The target is a DUF493 family protein from Bacteroidota; the sequence shown may be one domain of it.

Target sequence: MDQDKLNQLRAKLDEVHQWPAVYMFKFILPNDHQKILHLKGLFNESVEFREQLSRNGNYVSITVKELVLNADTVFERYTHASKIEGIISL

Starting antibody, numbered sequentially along its heavy chain (HC) and its light chain (LC): VH: EVQLQQSGAELVKAGASVKLSCPASGLNITDDASHWVKQRPEQGLEWIGRIFPALGFTKFDPKFQGKATITADTSSNTAYLQLSSLTSEDTAVYYCARSKSSYLAYWGQGTTLTVSS VL: DIQMTQSSSSFSVSLGDRVTITCKATEDVGKNVAWYQQKPGSAPRLLISGASTRATGVPSRFSGSGSGKDYTLSITSLQTEDVATYYCQQSWYSPRTFGGGTKLEIK

Structure prediction before any mutation:
Amino acid sequence: MDQDKLNQLRAKLDEVHQWPAVYMFKFILPNDHQKILHLKGLFNESVEFREQLSRNGNYVSITVKELVLNADTVFERYTHASKIEGIISL
Amino acid sequence: EVQLQQSGAELVKAGASVKLSCPASGLNITDDASHWVKQRPEQGLEWIGRIFPALGFTKFDPKFQGKATITADTSSNTAYLQLSSLTSEDTAVYYCARSKSSYLAYWGQGTTLTVSS
Amino acid sequence: DIQMTQSSSSFSVSLGDRVTITCKATEDVGKNVAWYQQKPGSAPRLLISGASTRATGVPSRFSGSGSGKDYTLSITSLQTEDVATYYCQQSWYSPRTFGGGTKLEIK
């Protein structure tokens, strides 16, 4: 992601949020135990995850709320998650 | 029984575009991702990208950014691969495949594309 | 991108042999490794998922193992129908990547 786009997104997030804030992250990914553990490992160990399997069981929706200090932390979480093959960040 | 019935062979001139189709039966394409894989003559397999039709999200190997477009039509249960600005390097067999979770469990028979000068 | 290296491009084998095909990743891929079999003129077929799980209908003479960066496909008691090219694939990191393939040829 180029720096100009990051700066625009940061400005939009800063406009809507007062940091620190609880941010809700949402993902859809293949129902693979190791991938799910990897995704969860990107977040503070104290957070709770809400999981919902798809009707056919092939993928899982994961929602997590985490207290974040700034917009850059939000970008960091999505950037690291985006490396997981098959993930969709919402 | 799952079947992926890919469109027939194509002979296309360099510089043109082509759109390959992969209609499916025995599953709904909204159930998981549809993938495309390239295999040049006497060479290995290359993953091009995938679409998750339920939400319309795509992902590509960076090598195919700008070359390939992947779409899906849920009403006809069909995934598509469009290749633009064709060159001889695009001469290959193109497979569609459907994942079951992370793994390519179902494959089409392949479509041979020949790019002529 | 993660490179998957199959160190041998081909093996000359005899019927009944035990064959081991290796695949090395440039990074730990979390056992998100599959093995595909491709016979001439045919599409690939999924043999092994998750490094070690046989797909439905795959004979028990096929087995997979490995962790971290190092993965193997083993075929015991090689049969004539096992003559094919075998590809590993990692699907842990985007983009997913295949190994270069290993072709089995009968002596």

Every structure and every change in binding described here comes from a computational model judging predicted interfaces, not from measurement.

The first variant carries two LC substitutions, N32R in CDR-L1 and Y93Q in CDR-L3. In the parent sequence, LC Asn32 hydrogen-bonds to the target's Asp32 and rests against its Lys35, while LC Tyr93 lies against the target's Lys83. Predicted affinity falls sharply, and the parent sequence stays as it was. The model cannot place either new side chain reliably, so there are no new contacts to read. One likely factor is that Arg brings positive charge close to Lys35, but the two substitutions are not separated here.

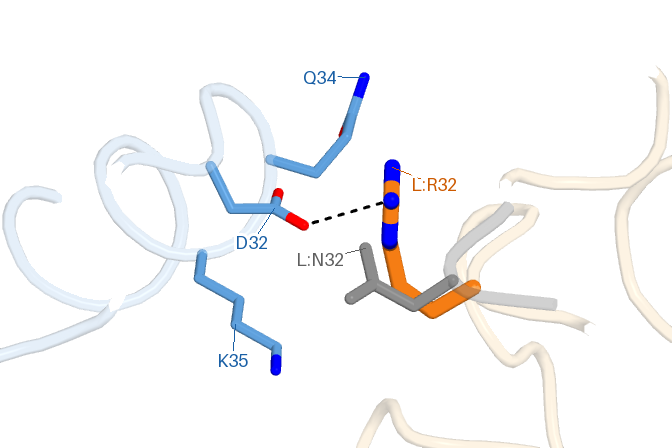
LC N32R near the target's Asp32, Gln34 and Lys35, with the old side chain in gray, the new one in orange and the target's residues in blue. Here and below, any dashes link polar atoms that lie close in one sampled model; only those that persist from model to model count as bonds in the text.

The next variant is HC S101R, in CDR-H3. HC Ser101 is a small residue whose side chain hydrogen-bonds to the backbone of the target's Asn58. The substitution is predicted to strengthen binding, and S101R is carried forward into the parent sequence. HC Arg101 now lies against the target's Asn31 and Asn58 and hydrogen-bonds to the backbone of Gly57. Nearby, HC Asp31 adds side-chain contacts to the target's Asn56, and HC Ser102 reaches Pro30. A long, polar side chain probably suits this loop surface because it can span several residues that Ser is too short to reach.

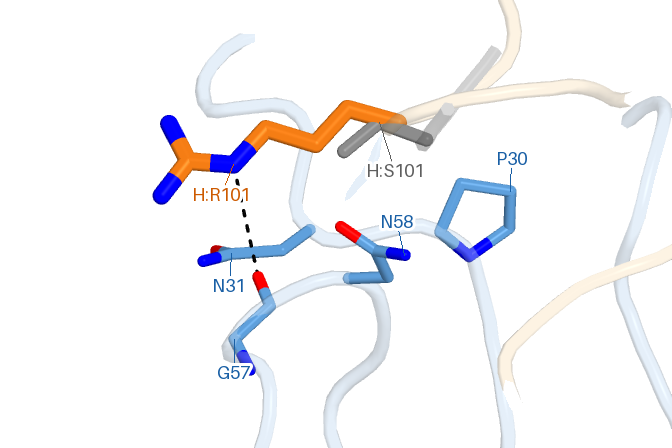
HC S101R beside the target's Pro30, Asn31, Gly57 and Asn58.

In CDR-L3, the substitution W92N replaces a large aromatic residue. LC Trp92 covers the target's Gln34, Lys35 and His38, and its backbone pairs with that of Glu85. With Asn in its place, predicted affinity decreases, and the parent sequence keeps Trp92. The backbone pairing with Glu85 survives, but all three side-chain contacts vanish, as does the hydrogen bond from HC Ser102 to Lys35. Asn is probably too small to cover this part of the helix.

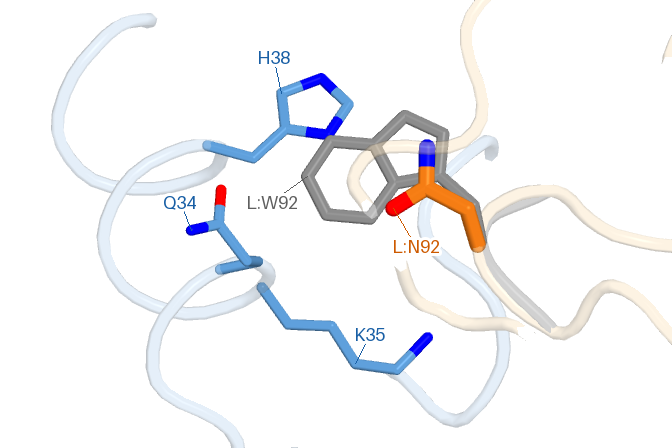
LC W92N facing the target's Gln34, Lys35 and His38.

HC D32T is in CDR-H1. HC Asp32 hydrogen-bonds to the target's Asn58 and rests against it. This substitution leaves predicted affinity about where it was, and it is not carried forward. HC Thr32 only grazes the target's Tyr59, but neighboring residues rearrange: the backbone of HC Ala33 bonds to Tyr59, that of HC Ser102 bonds to the target's Asp32, and HC Arg101 shifts its hydrogen bond from the backbone of Gly57 to that of Asn31. HC Asp31 loses its bond to Asn56, and HC Arg101 its packing against Asn58. These gains and losses may roughly cancel.

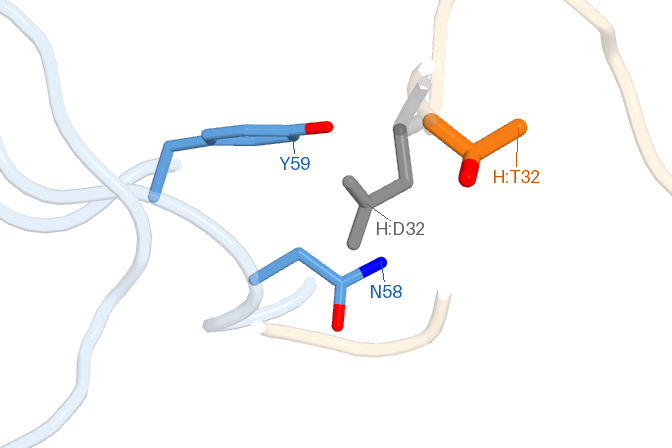
HC D32T near the target's Asn58 and Tyr59.

LC N32K changes CDR-L1 position 32 on its own. As before, LC Asn32 bonds to the target's Asp32 and lies against Lys35. Predicted affinity is far lower, and LC Asn32 stays in the parent sequence. The whole predicted pose shifts, and LC Lys32 finds no lasting contact. Elsewhere, HC Arg50 loses its salt bridge to the target's Glu85 and its contact with Gly86, and HC Asp31 loses its bond to Asn56. Repulsion between the new positive charge and the target's Lys35 is a plausible cause, and would also fit the earlier variant with Arg here.

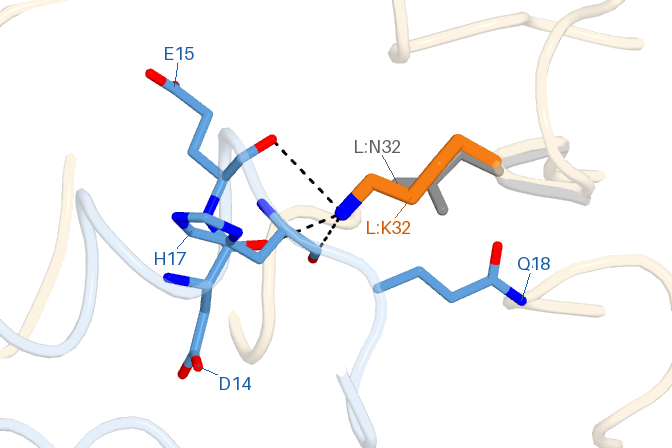
LC N32K with the old binder laid onto the new pose, near the target's Asp14, Glu15, His17 and Gln18.

Two HC substitutions come together next: D32E in CDR-H1 and R101N in CDR-H3. HC Asp32 bonds to and rests against the target's Asn58; HC Arg101 lies against Asn31 and Asn58 and reaches the backbone of Gly57. The pair is predicted to weaken binding severely, so neither is kept. The model offers no dependable position for HC Glu32 or HC Asn101. Asn is much shorter than Arg and probably cannot span the same surface, though how much of the loss belongs to each substitution remains unknown.

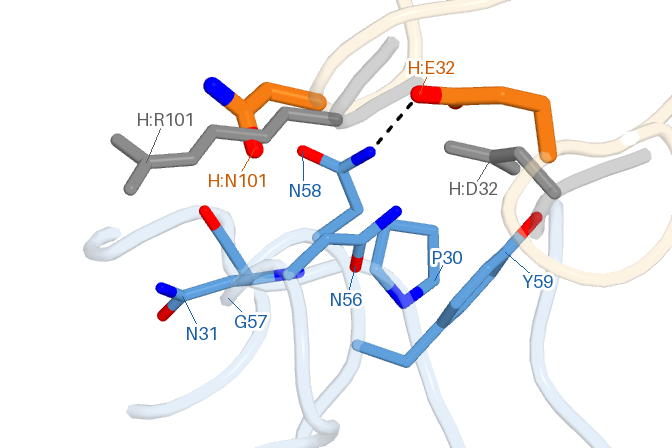
HC R101N and D32E around the target's Pro30, Asn31, Asn56, Gly57, Asn58 and Tyr59.

Another paired variant joins LC G30D, in CDR-L1, with LC Y93T, in CDR-L3. LC Gly30 merely grazes the target's Gln34, whereas LC Tyr93 sits against Lys83. Predicted affinity falls, and the parent sequence is unchanged. LC Asp30 does settle against Gln34, and LC Thr93 still touches Lys83. However, LC Asn32 gives up its bond to the target's Asp32 and its packing on Lys35 for a hydrogen bond to Lys35, and HC Arg101 no longer packs on Asn58. HC Asp32 gains contact with Tyr59. The contacts do not settle which substitution does the harm.

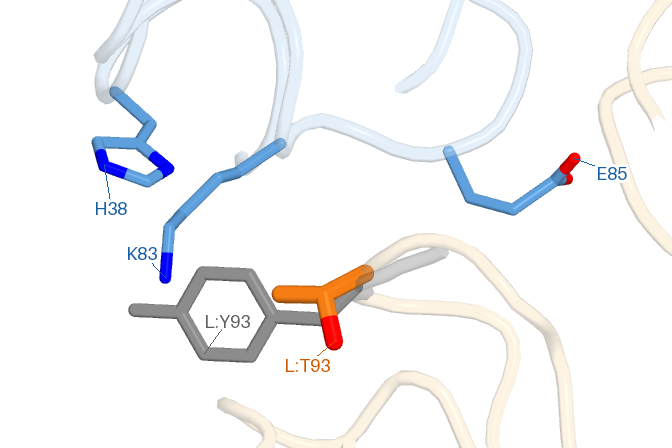
LC Y93T near the target's His38, Lys83 and Glu85.

LC S94H, also in CDR-L3, replaces a small residue that pairs backbone to backbone with the target's Lys83 and also hydrogen-bonds to and rests against Glu85. Predicted affinity is lower with His, and LC Ser94 is retained. The backbone pairing with Lys83 persists, but both contacts with Glu85 disappear. HC Arg50 also loses its salt bridge to Glu85, and LC Arg96 ends up close to the like-charged Lys35. A new bond from HC Lys59 to the backbone of Ser82 does not make up for this. His is probably too bulky for a spot where Ser fits closely.

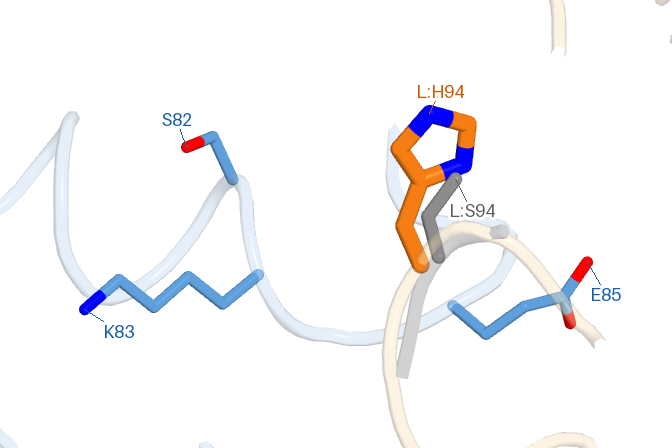
LC S94H beside the target's Ser82, Lys83 and Glu85.

LC G30Y tests a large aromatic residue in CDR-L1, where Gly30 has only marginal contact with the target's Gln34. The substitution is predicted to weaken binding and is not adopted. LC Tyr30 touches Gln34 no more firmly than Gly did, while HC Asp31 loses its contacts with Asn56 and LC Asn32 its packing against Lys35. The added bulk appears to buy no new contact.

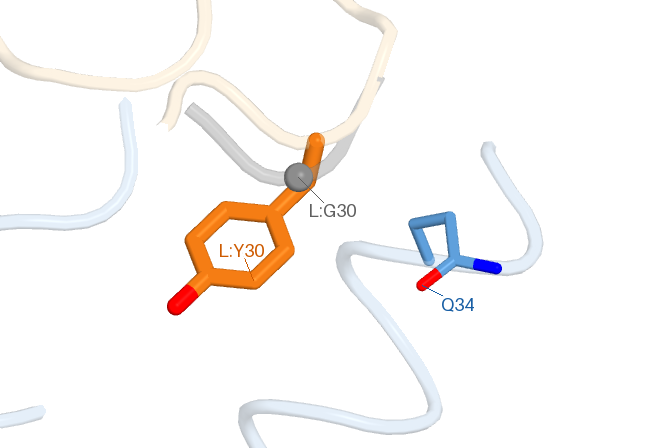
LC G30Y near the target's Gln34.

LC R96H falls at the end of CDR-L3, where LC Arg96 rests against the target's Glu85 and forms a salt bridge with it. Predicted affinity drops steeply, and LC Arg96 remains. The model has no trustworthy placement for His96. His is shorter than Arg and usually carries little positive charge at neutral pH, so it is likely a poor replacement partner for Glu85.

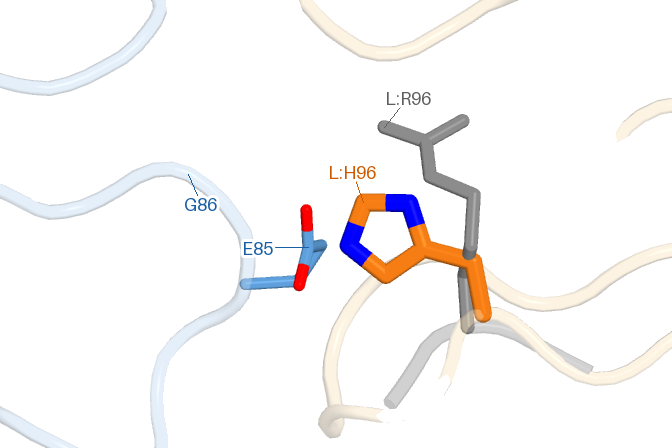
LC R96H, with the variant laid onto the earlier design's pose, near the target's Glu85 and Gly86.

LC G30L returns to CDR-L1, putting a greasy side chain where Gly30 only skims the target's Gln34. Predicted affinity is much lower, and LC Gly30 stays. LC Leu30 also just skims Gln34. Meanwhile LC Asn32 loses its contacts with the target's Asp32 and Lys35, and LC Tyr93 comes away from Lys83. As with Tyr, the larger side chain gains little itself while its neighbors lose their hold.

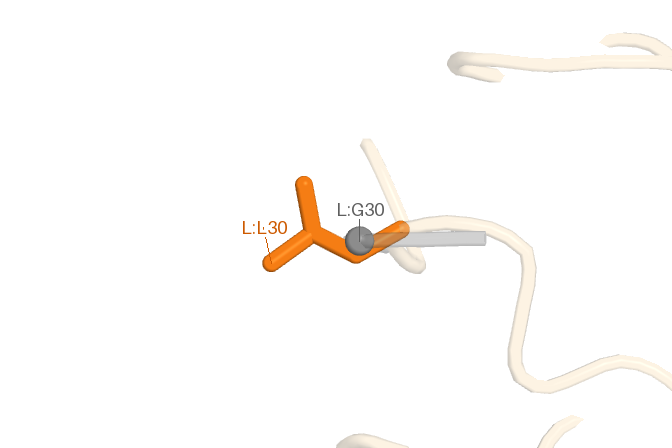
LC G30L, with no target residue close enough to be drawn.

HC F52I is in CDR-H2. HC Phe52 covers the target's Ile28, Tyr59 and Ile88. Predicted affinity decreases with Ile, so the parent sequence keeps Phe. HC Ile52 still rests against Tyr59 and Ile88 but no longer reaches Ile28, and HC Arg50 loses its packing on Gly86. New hydrogen bonds from HC Asp32 and the backbone of HC Ala33 to Tyr59 do not compensate. The smaller, non-aromatic side chain probably fills this greasy patch less completely.

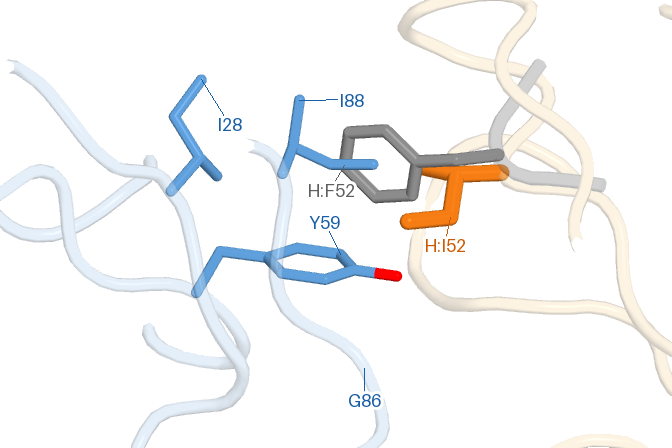
HC F52I against the target's Ile28, Tyr59, Gly86 and Ile88.

LC W92Y revisits CDR-L3, exchanging one aromatic residue for another. LC Trp92 lies over the target's Gln34, Lys35 and His38, with its backbone paired to Glu85. The substitution is predicted to strengthen binding, and W92Y joins the parent sequence. LC Tyr92 keeps all of those contacts and adds a hydrogen bond to His38, which LC Tyr93 now touches too. HC Asp32 turns from Asn58 to Tyr59, and HC Asp31 loses its side-chain contacts with Asn56. Tyr probably helps by keeping an aromatic face while adding a polar hydroxyl.

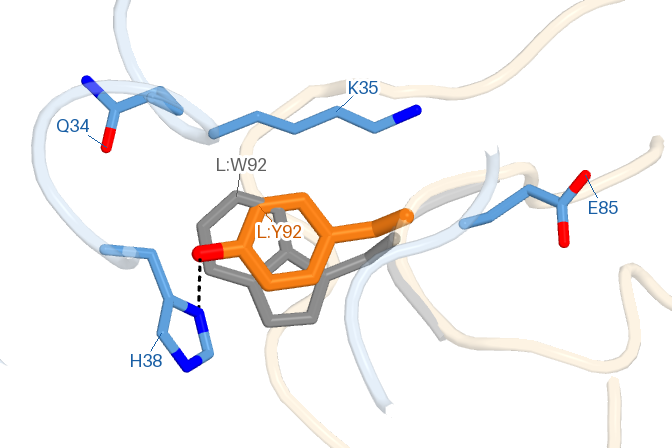
LC W92Y over the target's Gln34, Lys35, His38 and Glu85.

LC Y92L then tries a purely greasy side chain at the same position, where Tyr92 contacts Gln34, Lys35 and His38, bonds to His38 and pairs through its backbone with Glu85. Predicted affinity falls, and LC Tyr92 is kept. LC Leu92 holds on to the backbone pairing and to His38 but loses the hydrogen bond and its contacts with Gln34 and Lys35. HC Ser102 and LC Asn32 also lose their bonds to Lys35 and the target's Asp32, while HC Asp31 and Asp32 regain contacts with Asn56 and Asn58. Leu lacks both the aromatic ring and the polar group, which probably explains the poorer fit.

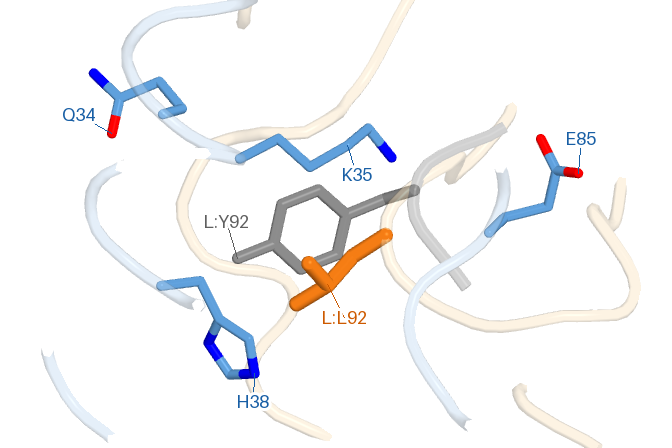
LC Y92L near the target's Gln34, Lys35, His38 and Glu85.

The following variant pairs HC A33M, in CDR-H1, with LC G30I, in CDR-L1. HC Ala33 only brushes the target's Tyr59, and LC Gly30 only brushes Gln34. Predicted affinity increases, and both substitutions are carried forward. HC Met33 packs against Tyr59, Gly86 and Ile88, with a backbone hydrogen bond to Tyr59, and LC Ile30 now rests against Gln34. HC Asp32 bonds to Asn56 and Asn58 instead of Tyr59; HC Phe52 loses Tyr59, and LC Tyr93 loses His38. The long, greasy Met probably extends the contact around Ile88, but the variant cannot divide the gain between its two substitutions.

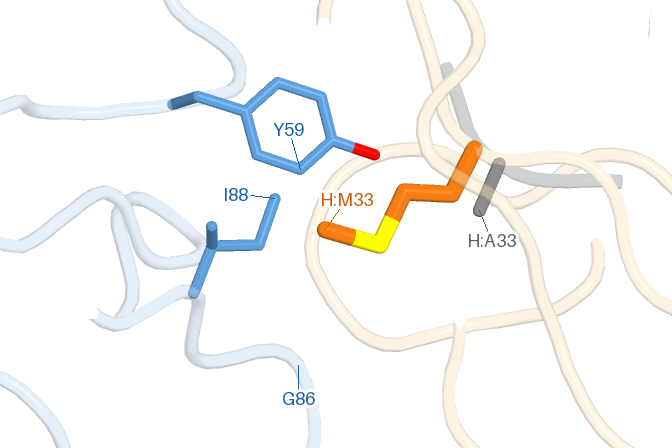
HC A33M among the target's Tyr59, Gly86 and Ile88.

HC S99D, in CDR-H3, replaces a Ser that hydrogen-bonds to the target's Tyr59. Predicted affinity barely moves, and the parent sequence keeps HC Ser99. HC Asp99 makes no stable contact of its own. HC Asp32 picks up a bond to Tyr59 while losing the one to Asn56, HC Phe52 regains Tyr59, and HC Arg101 swaps the backbone of Asn31 for Asn58. HC Met33 loses its backbone bond to Tyr59. Other residues seem to make good what Ser99 gave up.

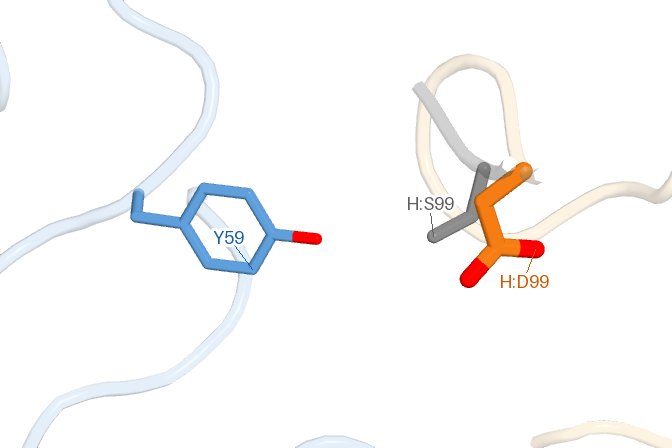
HC S99D near the target's Tyr59.

The best design therefore carries HC A33M and S101R with LC G30I and W92Y, and its predicted affinity is far higher than that of the starting antibody.

Best design: VH: EVQLQQSGAELVKAGASVKLSCPASGLNITDDMSHWVKQRPEQGLEWIGRIFPALGFTKFDPKFQGKATITADTSSNTAYLQLSSLTSEDTAVYYCARSKRSYLAYWGQGTTLTVSS VL: DIQMTQSSSSFSVSLGDRVTITCKATEDVIKNVAWYQQKPGSAPRLLISGASTRATGVPSRFSGSGSGKDYTLSITSLQTEDVATYYCQQSYYSPRTFGGGTKLEIK

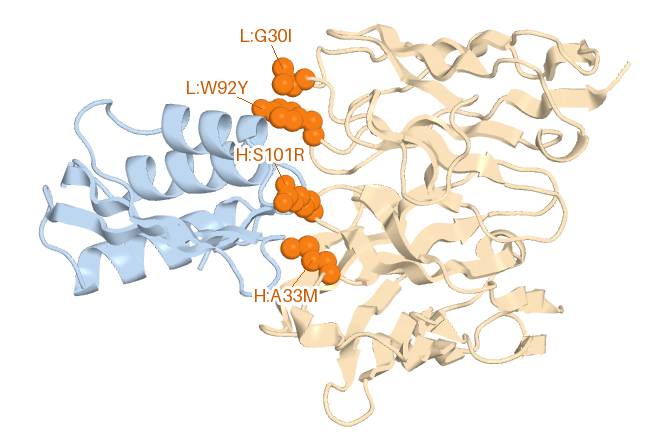
The whole complex, with the target in pale blue, the binder in pale orange and the side chains that differ from the start as orange spheres.

For this target, the predictions favor an aromatic residue with a polar group at LC 92, over Gln34, Lys35 and His38: Tyr does better than Trp, while Asn and Leu fall short of the residues they replace. They favor keeping Arg at LC 96 opposite Glu85, and a small Ser at LC 94, where His costs contacts with that same Glu85. LC 32 should stay Asn. Lys alone is strongly unfavorable there, and Arg fares just as badly alongside a second substitution, so positive charge near Lys35 is best avoided.

On the heavy chain, the greasy patch around Ile88 calls for Phe at position 52 rather than the smaller Ile, and Met at 33 looks promising, though it was tried only together with LC Ile30. Position 101 favors a long, polar Arg that can reach along the loop residues Asn31, Gly57 and Asn58; the poor result with Asn there is clouded by the accompanying D32E. Positions 32 and 99 look more forgiving, since D32T and S99D change little, but that tolerance should not be assumed to extend to Glu at 32.

LC 30 calls for caution. Tyr and Leu are both unfavorable, Asp appears only in a weaker pair and Ile only in a stronger one, and the contacts do not explain why Ile is accepted where Leu is not. LC 93 is also unresolved: Tyr sits well against Lys83, but Gln and Thr were tried only beside other substitutions, so keeping Tyr is the cautious choice.